# Designing a minibinder for Tyrosine specific protein phosphatases domain-containing protein

Target sequence: MTIKPITPVTPLSAADLDALSATDVRTPITAEALFPALSSPPFIPSRSLFNLRDLGAVPGSALTTTRFYRSGFLEGASRDPEALAWLASHVRRIFDLRIPEERDKAPDPVVPGVENVWLAPEEGYPMPPLEDYAVGGGETAWKKEYMNCALAYRPVIRKILEHVRDRPTEPVLFHCTAGRDRTGVVAGLLHALAASTAEASTRDYMLSRIGTEPAREKLLHYAMSTLGVSDPETPRFYNLVSLRPTFWARFQEALDERFGGWEGYVTSGMGFSEAELDKIKLNLRS

Starting binder: MMSAEEFVVSQLPSEYPYMMKLAVEYLKNKGYTLRDFFSEEEIEELRELFKERGIDFEEYFRELLD

Predicted starting complex, target first:
């Protein structure tokens, strides 16, 4: 049997990734655009994991490659020997950023040589009411929700930073359900402490528009069911499911106001010393 | 890194039916057939997987079997 020629690999530029990441959430990404993007850095190809990428491979990242991975939920790996083998060979710890209900529905795989780490988020940080997402394109609601994530998930984020301090050569993966919002907060923290460019940090945030596309139908159905939404075209729902650079910018402003930025979040907000912070920053780049 | 075509073929047995369907669309639009990538035994394995997922294999793959 004669095999037709396969098109040579052509990596997407930072500009191509940024343009594709700007695709309106209501518009499916075409197969012709999606498959070249997902088969190239920073994405790691998988048939069972989605939104999987190497933070160090994001254009403009200062993070060491092959050290810091992010993903959507991992439950599909339990049925995929290739994904289990990838986890076993590339990751030493998996940090689960989910609430108990999410963990029960989609349990993380048990992988030999890989430690699963979970701590409950702090209480007192409720999601903004859904109607708030209709106001001002959702910017104020998302600013508050990302700050809530940064505050509520400090127990597990502290464990991630302790890992970087104490085990600098051991690769990690962190995830939530979509790998988008809670995971995005952690990724933004690591980019900032490593001194990635602001452009790279925003890029990594926006890359989830591409990375979640494989699970598009499942994630959309889940969001509508959980929130009791029957019309996905309503402004509140549209803004809630969107990723926009302005949402990320408003969150960075809130961090500046509350903590003086990500470094103040680590010291004043989480109790790390300046010496510990300096060691973490060095280890993220080495 | 893998070629887009190598990745597309890897998505035919995807955990996500959306990606299975999108992979078929891509191969069809590029003029590939399943026999460009798979033995007859492997095609039968795909047929069983699509059946398990409730996807009509023959409806999606008819143009790709030639």
């Amino acid at each position: 049997m004669t095999i037709k020629p396969i098109t040579p690999v052509t990596p997407l530029s930072a500009a191509d990734l940024d343009a594709l990441s700007a695709t309106d959430v209501r518009t499916p990404i075409t197969a012709e655009a999606l498959f070249p993007a997902l088969s190239s850095p920073p994405f790691i190809p998988s048939r069972s994991l989605f939104n999987l990428r190497d933070l160090g491979a994001v254009p403009g990242s200062a993070l060491t490659t092959t050290r810091f991975y992010r993903s959507g939920f991992l439950e599909g790996a339990s049925r995929d020997p290739e994904a289990l083998a990838w986890l076993a060979s590339h990751v030493r710890r998996i940090f689960d950023l989910r609430i108990p209900e999410e963990r029960d529905k989609a349990p993380d795989p048990v992988v030999p040589g890989v430690e699963n780490v979970w701590l409950a988020p702090e209480e007192g940080y409720p999601m903004p009411p859904l109607e708030d997402y209709a106001v001002g394109g959702g910017e104020t609601a998302w600013k508050k929700e990302y700050m809530n994530c940064a505050l509520a998930y400090r127990p597990v984020i502290r464990k991630i930073l302790e890992h970087v301090r104490d085990r600098p050569t051991e690769p990690v993966l962190f995830h939530c359900t979509a790998g988008r919002d809670r995971t995005g907060v952690v990724a933004g923290l690591l980019h900032a402490l490593a001194a990635s460019t602001a452009e790279a940090s925003t890029r990594d945030y926006m890359l989830s528009r591409i990375g979640t596309e494989p699970a598009r139908e499942k994630l959309l159905h889940y969001a509508m069911s959980t929130l009791g939404v029957s019309d996905p075209e309503t402004p509140r729902f549209y803004n809630l499911v969107s990723l926009r650079p302005t949402f990320w910018a408003r969150f960075q402003e809130a961090l500046d106001e509350r903590f003086g930025g990500w470094e103040g979040y680590v010291t004043s907000g989480m109790g790390f010393s300046e010496a510990e912070l300096d060691k973490i920053k060095l280890n993220l780049r080495s | 890194m893998m070629s887009a075509e190598e990745f597309v073929v890897s998505q035919l047995p995807s955990e996500y039916p959306y990606m299975m369907k999108l992979a078929v669309e891509y191969l069809k639009n590029k003029g590939y057939t399943l026999r460009d990538f798979f033995s007859e035994e492997e095609i039968e394995e795909l047929r069983e997987l699509f059946k398990e997922r409730g996807i009509d294999f023959e409806e999606y793959f008819r143009e790709l079997l030639d």

All structures and binding outcomes here are predictions from modeling, not measurements.

## Mutant 1

What happens with leucine in place of Phe7, a first-helix residue resting against the target's Phe35, Leu38, Ser39 and Pro45?

Result: Predicted affinity is far lower, so the starting design remains the baseline. Of those partners, leucine keeps only Phe35. The broad ring probably fills a largely hydrophobic patch that leucine cannot span.

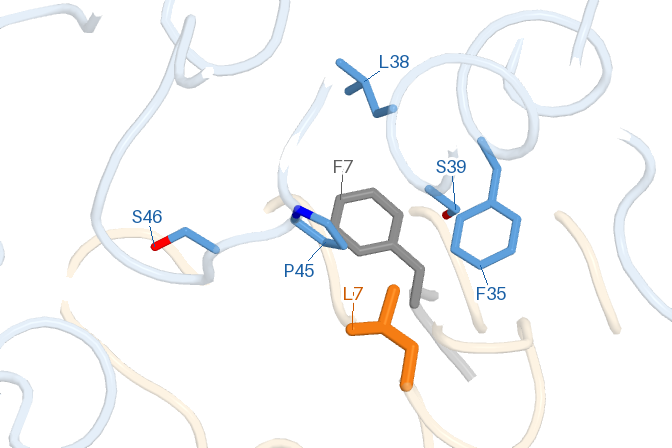
Leucine in place of Phe7 (old side chain gray, new orange), with target Phe35, Leu38, Ser39 and Pro45 in blue. In every panel, a dashed line is a polar contact in that particular model; only those that persist from model to model count as bonds in the text.

## Mutant 2

How does the second helix take phenylalanine in place of Tyr18 and glutamate in place of Lys30? Tyr18 lies against target Arg216 and Glu217, while Lys30 has no lasting contact.

Result: The pair is strongly disfavored by the calculation and is dropped. No reliable bound arrangement emerges, so contacts cannot tell whether the lost hydroxyl, the reversed charge or both are responsible.

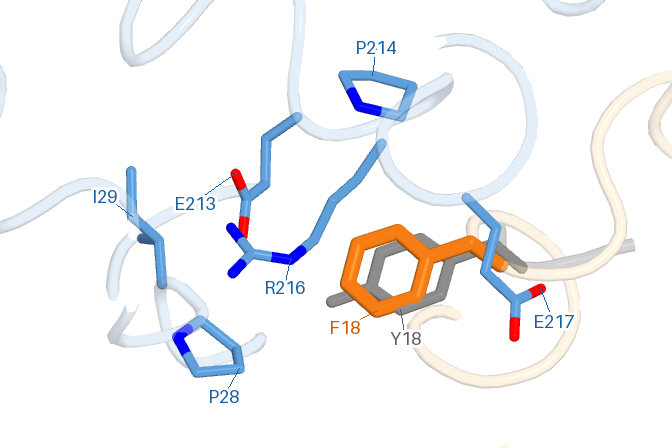
Phenylalanine in place of Tyr18, near target Glu213, Arg216 and Glu217.

## Mutant 3

What about valine in place of Ala4, which touches target Pro36 from the first helix?

Result: This mutant scores above the baseline and replaces it. Val4 reaches target Thr7 and Phe35 as well as Pro36, and forms a backbone-to-backbone hydrogen bond with Thr7. A little more hydrophobic bulk seems to fill spare room.

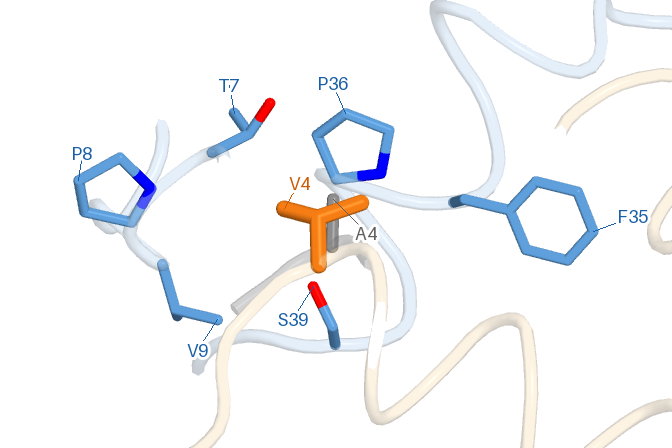
Valine in place of Ala4, beside target Thr7, Phe35 and Pro36.

## Mutant 4

What follows from serine in place of Pro13 and glycine in place of Ala23? Pro13 ends the first helix, its backbone hydrogen-bonded to target Arg47. Ala23, in the second helix, grazes target Phe35.

Result: The pair is predicted to strengthen binding and joins Val4 in the baseline. Ser13 hydrogen-bonds to Arg47, Gly23 still grazes Phe35, and binder Tyr16 loses its contacts with target Ser48. Polar serine may suit the arginine, but neither replacement can be credited separately.

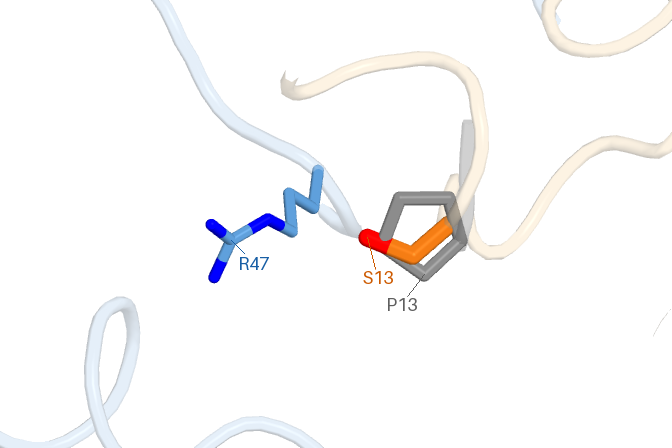
Serine in place of Pro13, beside target Arg47.

## Mutant 5

Does it matter if the binder has alanine in place of Ser14, a loop residue hydrogen-bonded to the backbone of target Arg47?

Result: Predicted affinity is about the same, and Ser14 stays. Alanine only brushes Arg47, so the lost bond appears dispensable, perhaps because neighboring binder residues also hold that arginine.

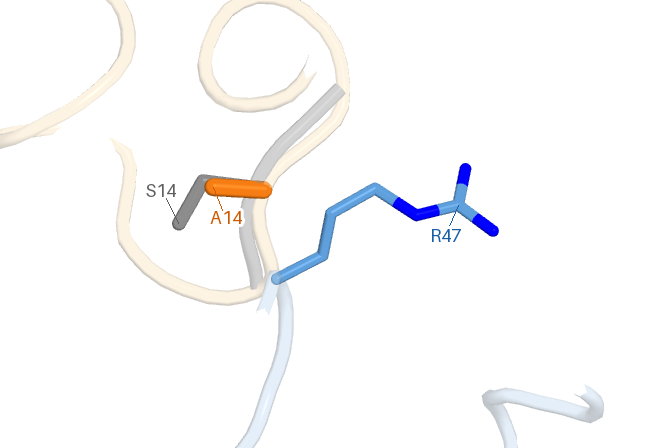
Alanine in place of Ser14, near target Arg47.

## Mutant 6

How does the binder fare with leucine in place of Met2 and tryptophan in place of Met19? Met2, in the opening loop, now only grazes target Val9. Met19, in the second helix, sits against target Leu34, Phe35 and Pro214.

Result: The calculation disfavors the pair, and both methionines stay. Leu2 remains peripheral, Trp19 keeps the old partners and adds target Leu38, and binder Lys30 gains a hydrogen bond to target Thr7. These contacts do not explain the decline, though a rigid indole might fit less comfortably than flexible methionine.

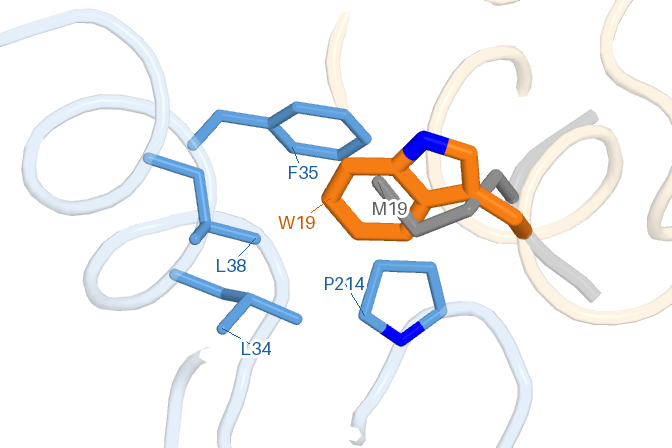
Tryptophan in place of Met19, among target Leu34, Phe35, Leu38 and Pro214.

## Mutant 7

What comes of tyrosine in place of Val4 and tryptophan in place of Gly31? Val4 meets target Thr7, Phe35 and Pro36, and the loop residue Gly31 hydrogen-bonds through its backbone to target Lys4.

Result: Predicted affinity is lower, so neither is kept. Tyr4 gains target Val9 and Ser39 but loses Thr7, as does binder Glu5, and Trp31 finds no stable partner. Either large ring may disturb the fit along the target's N-terminal stretch.

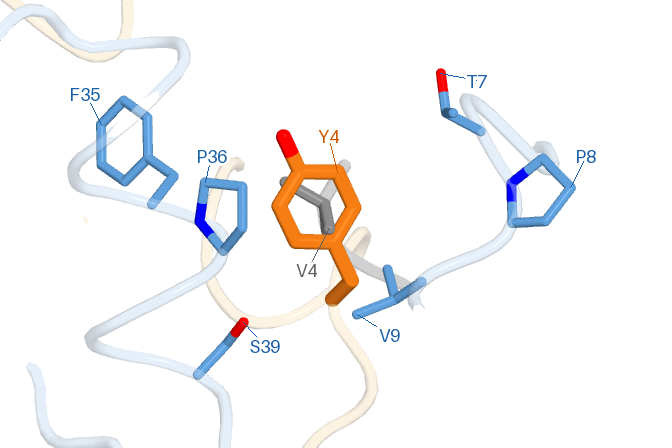
Tyrosine in place of Val4, near target Thr7, Val9, Phe35, Pro36 and Ser39.

## Mutant 8

What is the effect of aspartate in place of Ser10 and glutamine in place of Tyr18? Ser10, in the first helix, brushes target Arg47, while Tyr18 now covers target Glu213, Arg216 and Glu217.

Result: The mutant scores level with the baseline, which stands. Asp10 forms a salt bridge with Arg47 but lies near the like-charged target Glu82, and Gln18 retains only Glu217. Gains and losses may cancel, or both may be small.

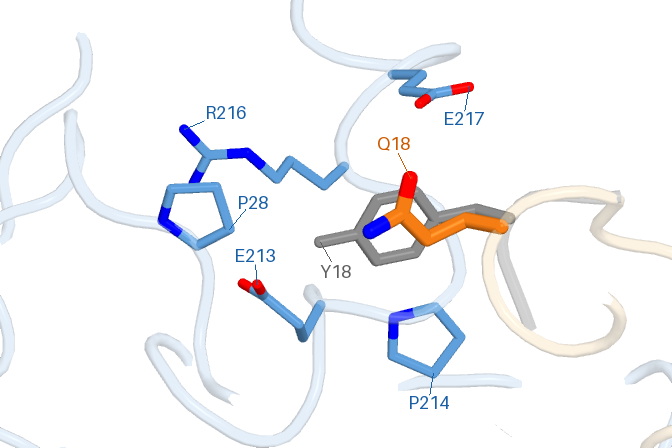
Glutamine in place of Tyr18, near target Glu213, Arg216 and Glu217.

## Mutant 9

How do two loop replacements fare, valine in place of Tyr16 and glutamate in place of Asp36? Tyr16 contacts target Phe50, Pro214 and Ala215, and Asp36 forms a salt bridge with target Lys4.

Result: Together they are predicted to weaken binding and are set aside. Val16 touches target Ser48 and Pro214 but misses Phe50 and Ala215, Glu36 loses the salt bridge, and binder Tyr18 loses target Arg216 and Glu217. Either the missing ring or the broken ion pair could be the cause.

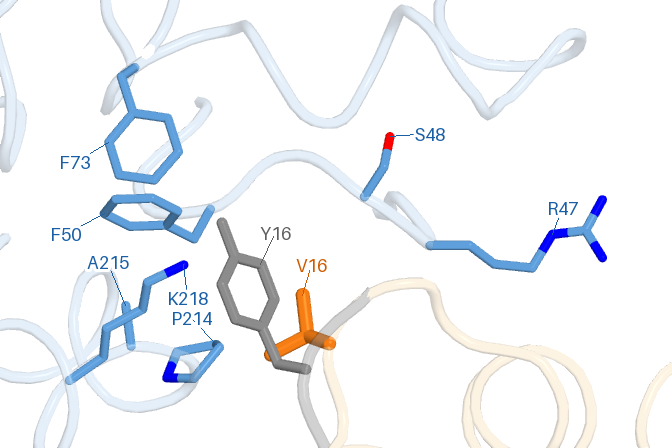
Valine in place of Tyr16, near target Ser48, Phe50, Pro214 and Ala215.

## Mutant 10

What does phenylalanine in place of Tyr18 do alone, at the site bordered by target Glu213, Arg216 and Glu217?

Result: It scores below the baseline, so tyrosine stays. Phe18 trades Arg216 for target Pro214 and Ala215, and binder Glu15 loses its backbone hydrogen bond with target Arg47. This charged patch may prefer a side chain with a polar tip, which would also fit the tolerance of glutamine in mutant 8.

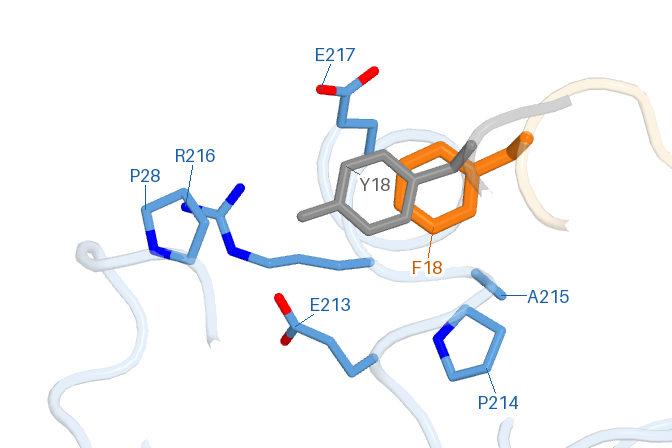
Phenylalanine in place of Tyr18, among target Glu213, Pro214, Ala215, Arg216 and Glu217.

## Mutant 11

What if the second helix carries methionine in place of Tyr26 and phenylalanine in place of Lys30? Tyr26 lies on target Ala31, Glu32 and Phe35, and Lys30 now forms a salt bridge with Glu32.

Result: The calculation shows no clear preference, and the baseline is retained. Met26 keeps the same partners, Phe30 contacts target Ile6 instead of Glu32, and binder Glu5 loses its hydrogen bonds to target Thr7. New hydrophobic contact may offset the lost polar ones.

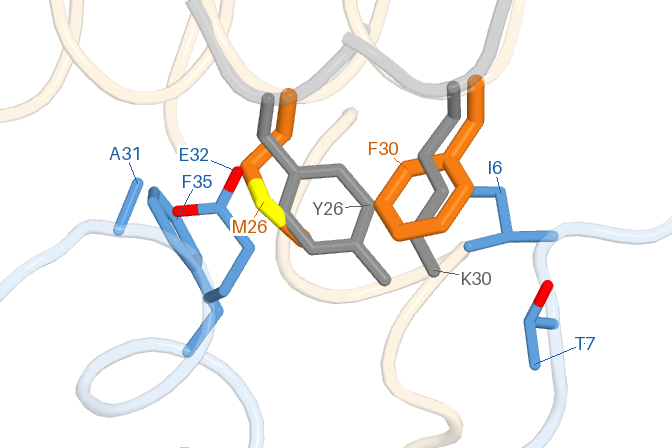
Methionine in place of Tyr26 and phenylalanine in place of Lys30, near target Ile6, Ala31, Glu32 and Phe35.

## Mutant 12

What changes with isoleucine in place of Val8, which meets target Phe35 from the first helix?

Result: Predicted affinity is lower, and valine is kept. Ile8 still touches Phe35, while binder Val4 loses its packing against target Thr7. The contacts offer no firm explanation, but the extra carbon may crowd a snug site.

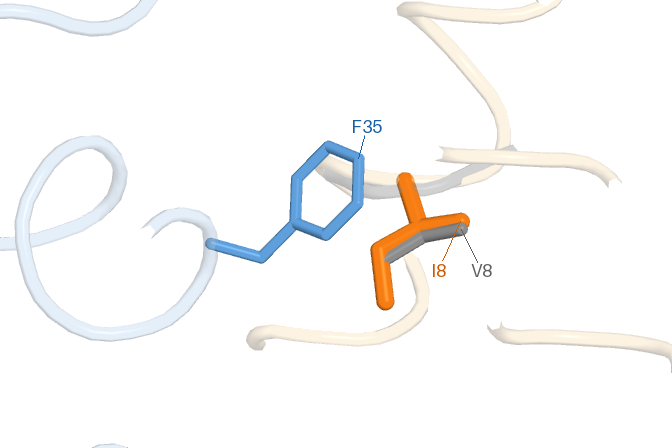
Isoleucine in place of Val8, beside target Phe35.

## Mutant 13

How about isoleucine in place of Glu5, a first-helix residue that touches target Ile6 and hydrogen-bonds to Thr7?

Result: Predicted binding is essentially unchanged, so Glu5 stays. Ile5 makes no sustained target contact, and binder Val4 again loses its packing against Thr7. These interactions seem to add little, possibly because water can satisfy the same polar groups.

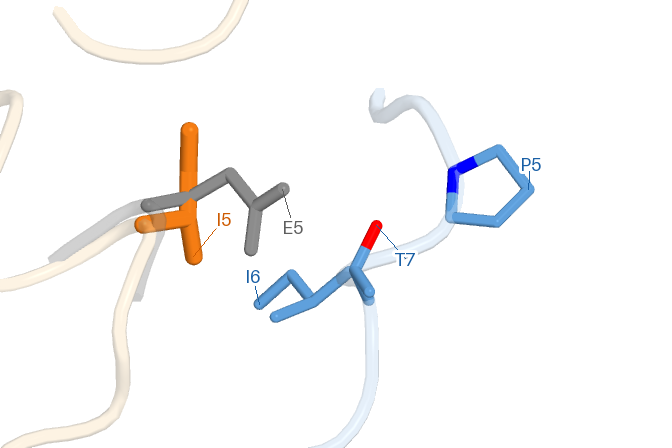
Isoleucine in place of Glu5, near target Pro5, Ile6 and Thr7.

## Mutant 14

What happens with phenylalanine in place of Tyr16, the loop residue against target Phe50, Pro214 and Ala215?

Result: It scores on a par with the baseline and is not adopted. Phe16 keeps those partners and adds target Ser48 and Lys218. Unlike at position 18, the ring appears sufficient without its hydroxyl.

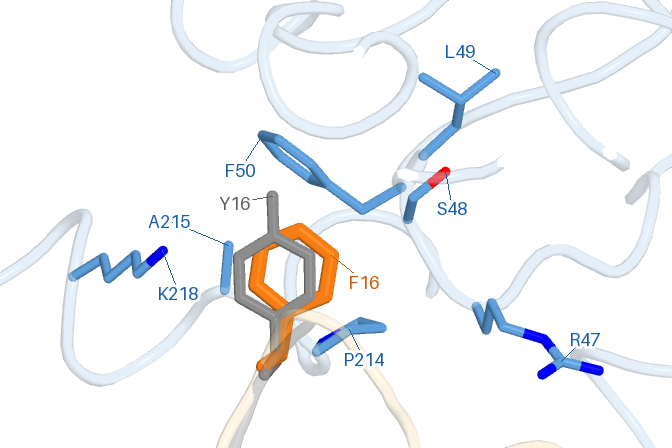
Phenylalanine in place of Tyr16, among target Ser48, Phe50, Pro214, Ala215 and Lys218.

## What the predictions favor

The best design is mutant 4, with valine in place of Ala4, serine in place of Pro13 and glycine in place of Ala23. Its modeled interface is confident, and its predicted affinity is far higher than the starting binder's.

Final binder: MMSVEEFVVSQLSSEYPYMMKLGVEYLKNKGYTLRDFFSEEEIEELRELFKERGIDFEEYFRELLD

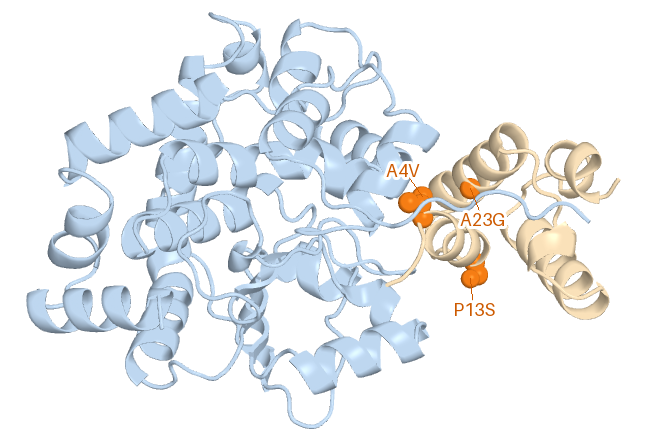
The final complex, with the target pale blue, the binder pale orange and side chains that differ from the start as orange spheres.

The predictions favor closely fitted hydrophobic side chains around target Phe35, which binder positions 4, 7, 8, 19, 22 and 26 all touch. Position 7 does best with phenylalanine, and positions 4 and 8 with valine. Leucine at 7 and isoleucine at 8 are best avoided. Larger rings at 4, 19 and 31 are suspect, though each was tried only alongside another replacement.

Near target Phe50 and Pro214, either tyrosine or phenylalanine serves at binder position 16. Position 18, facing target Glu213, Arg216 and Glu217, appears to need a polar tip, with tyrosine favored over phenylalanine.

Polar contacts complete the modeled interface: binder Ser13 and Glu15 hold target Arg47, Glu15 also pairs with target Arg79, and binder Asp36 pairs with target Lys4. The hydrogen bonds from binder Glu5 and Ser14 each seem expendable, and additional contacts do not by themselves raise predicted affinity.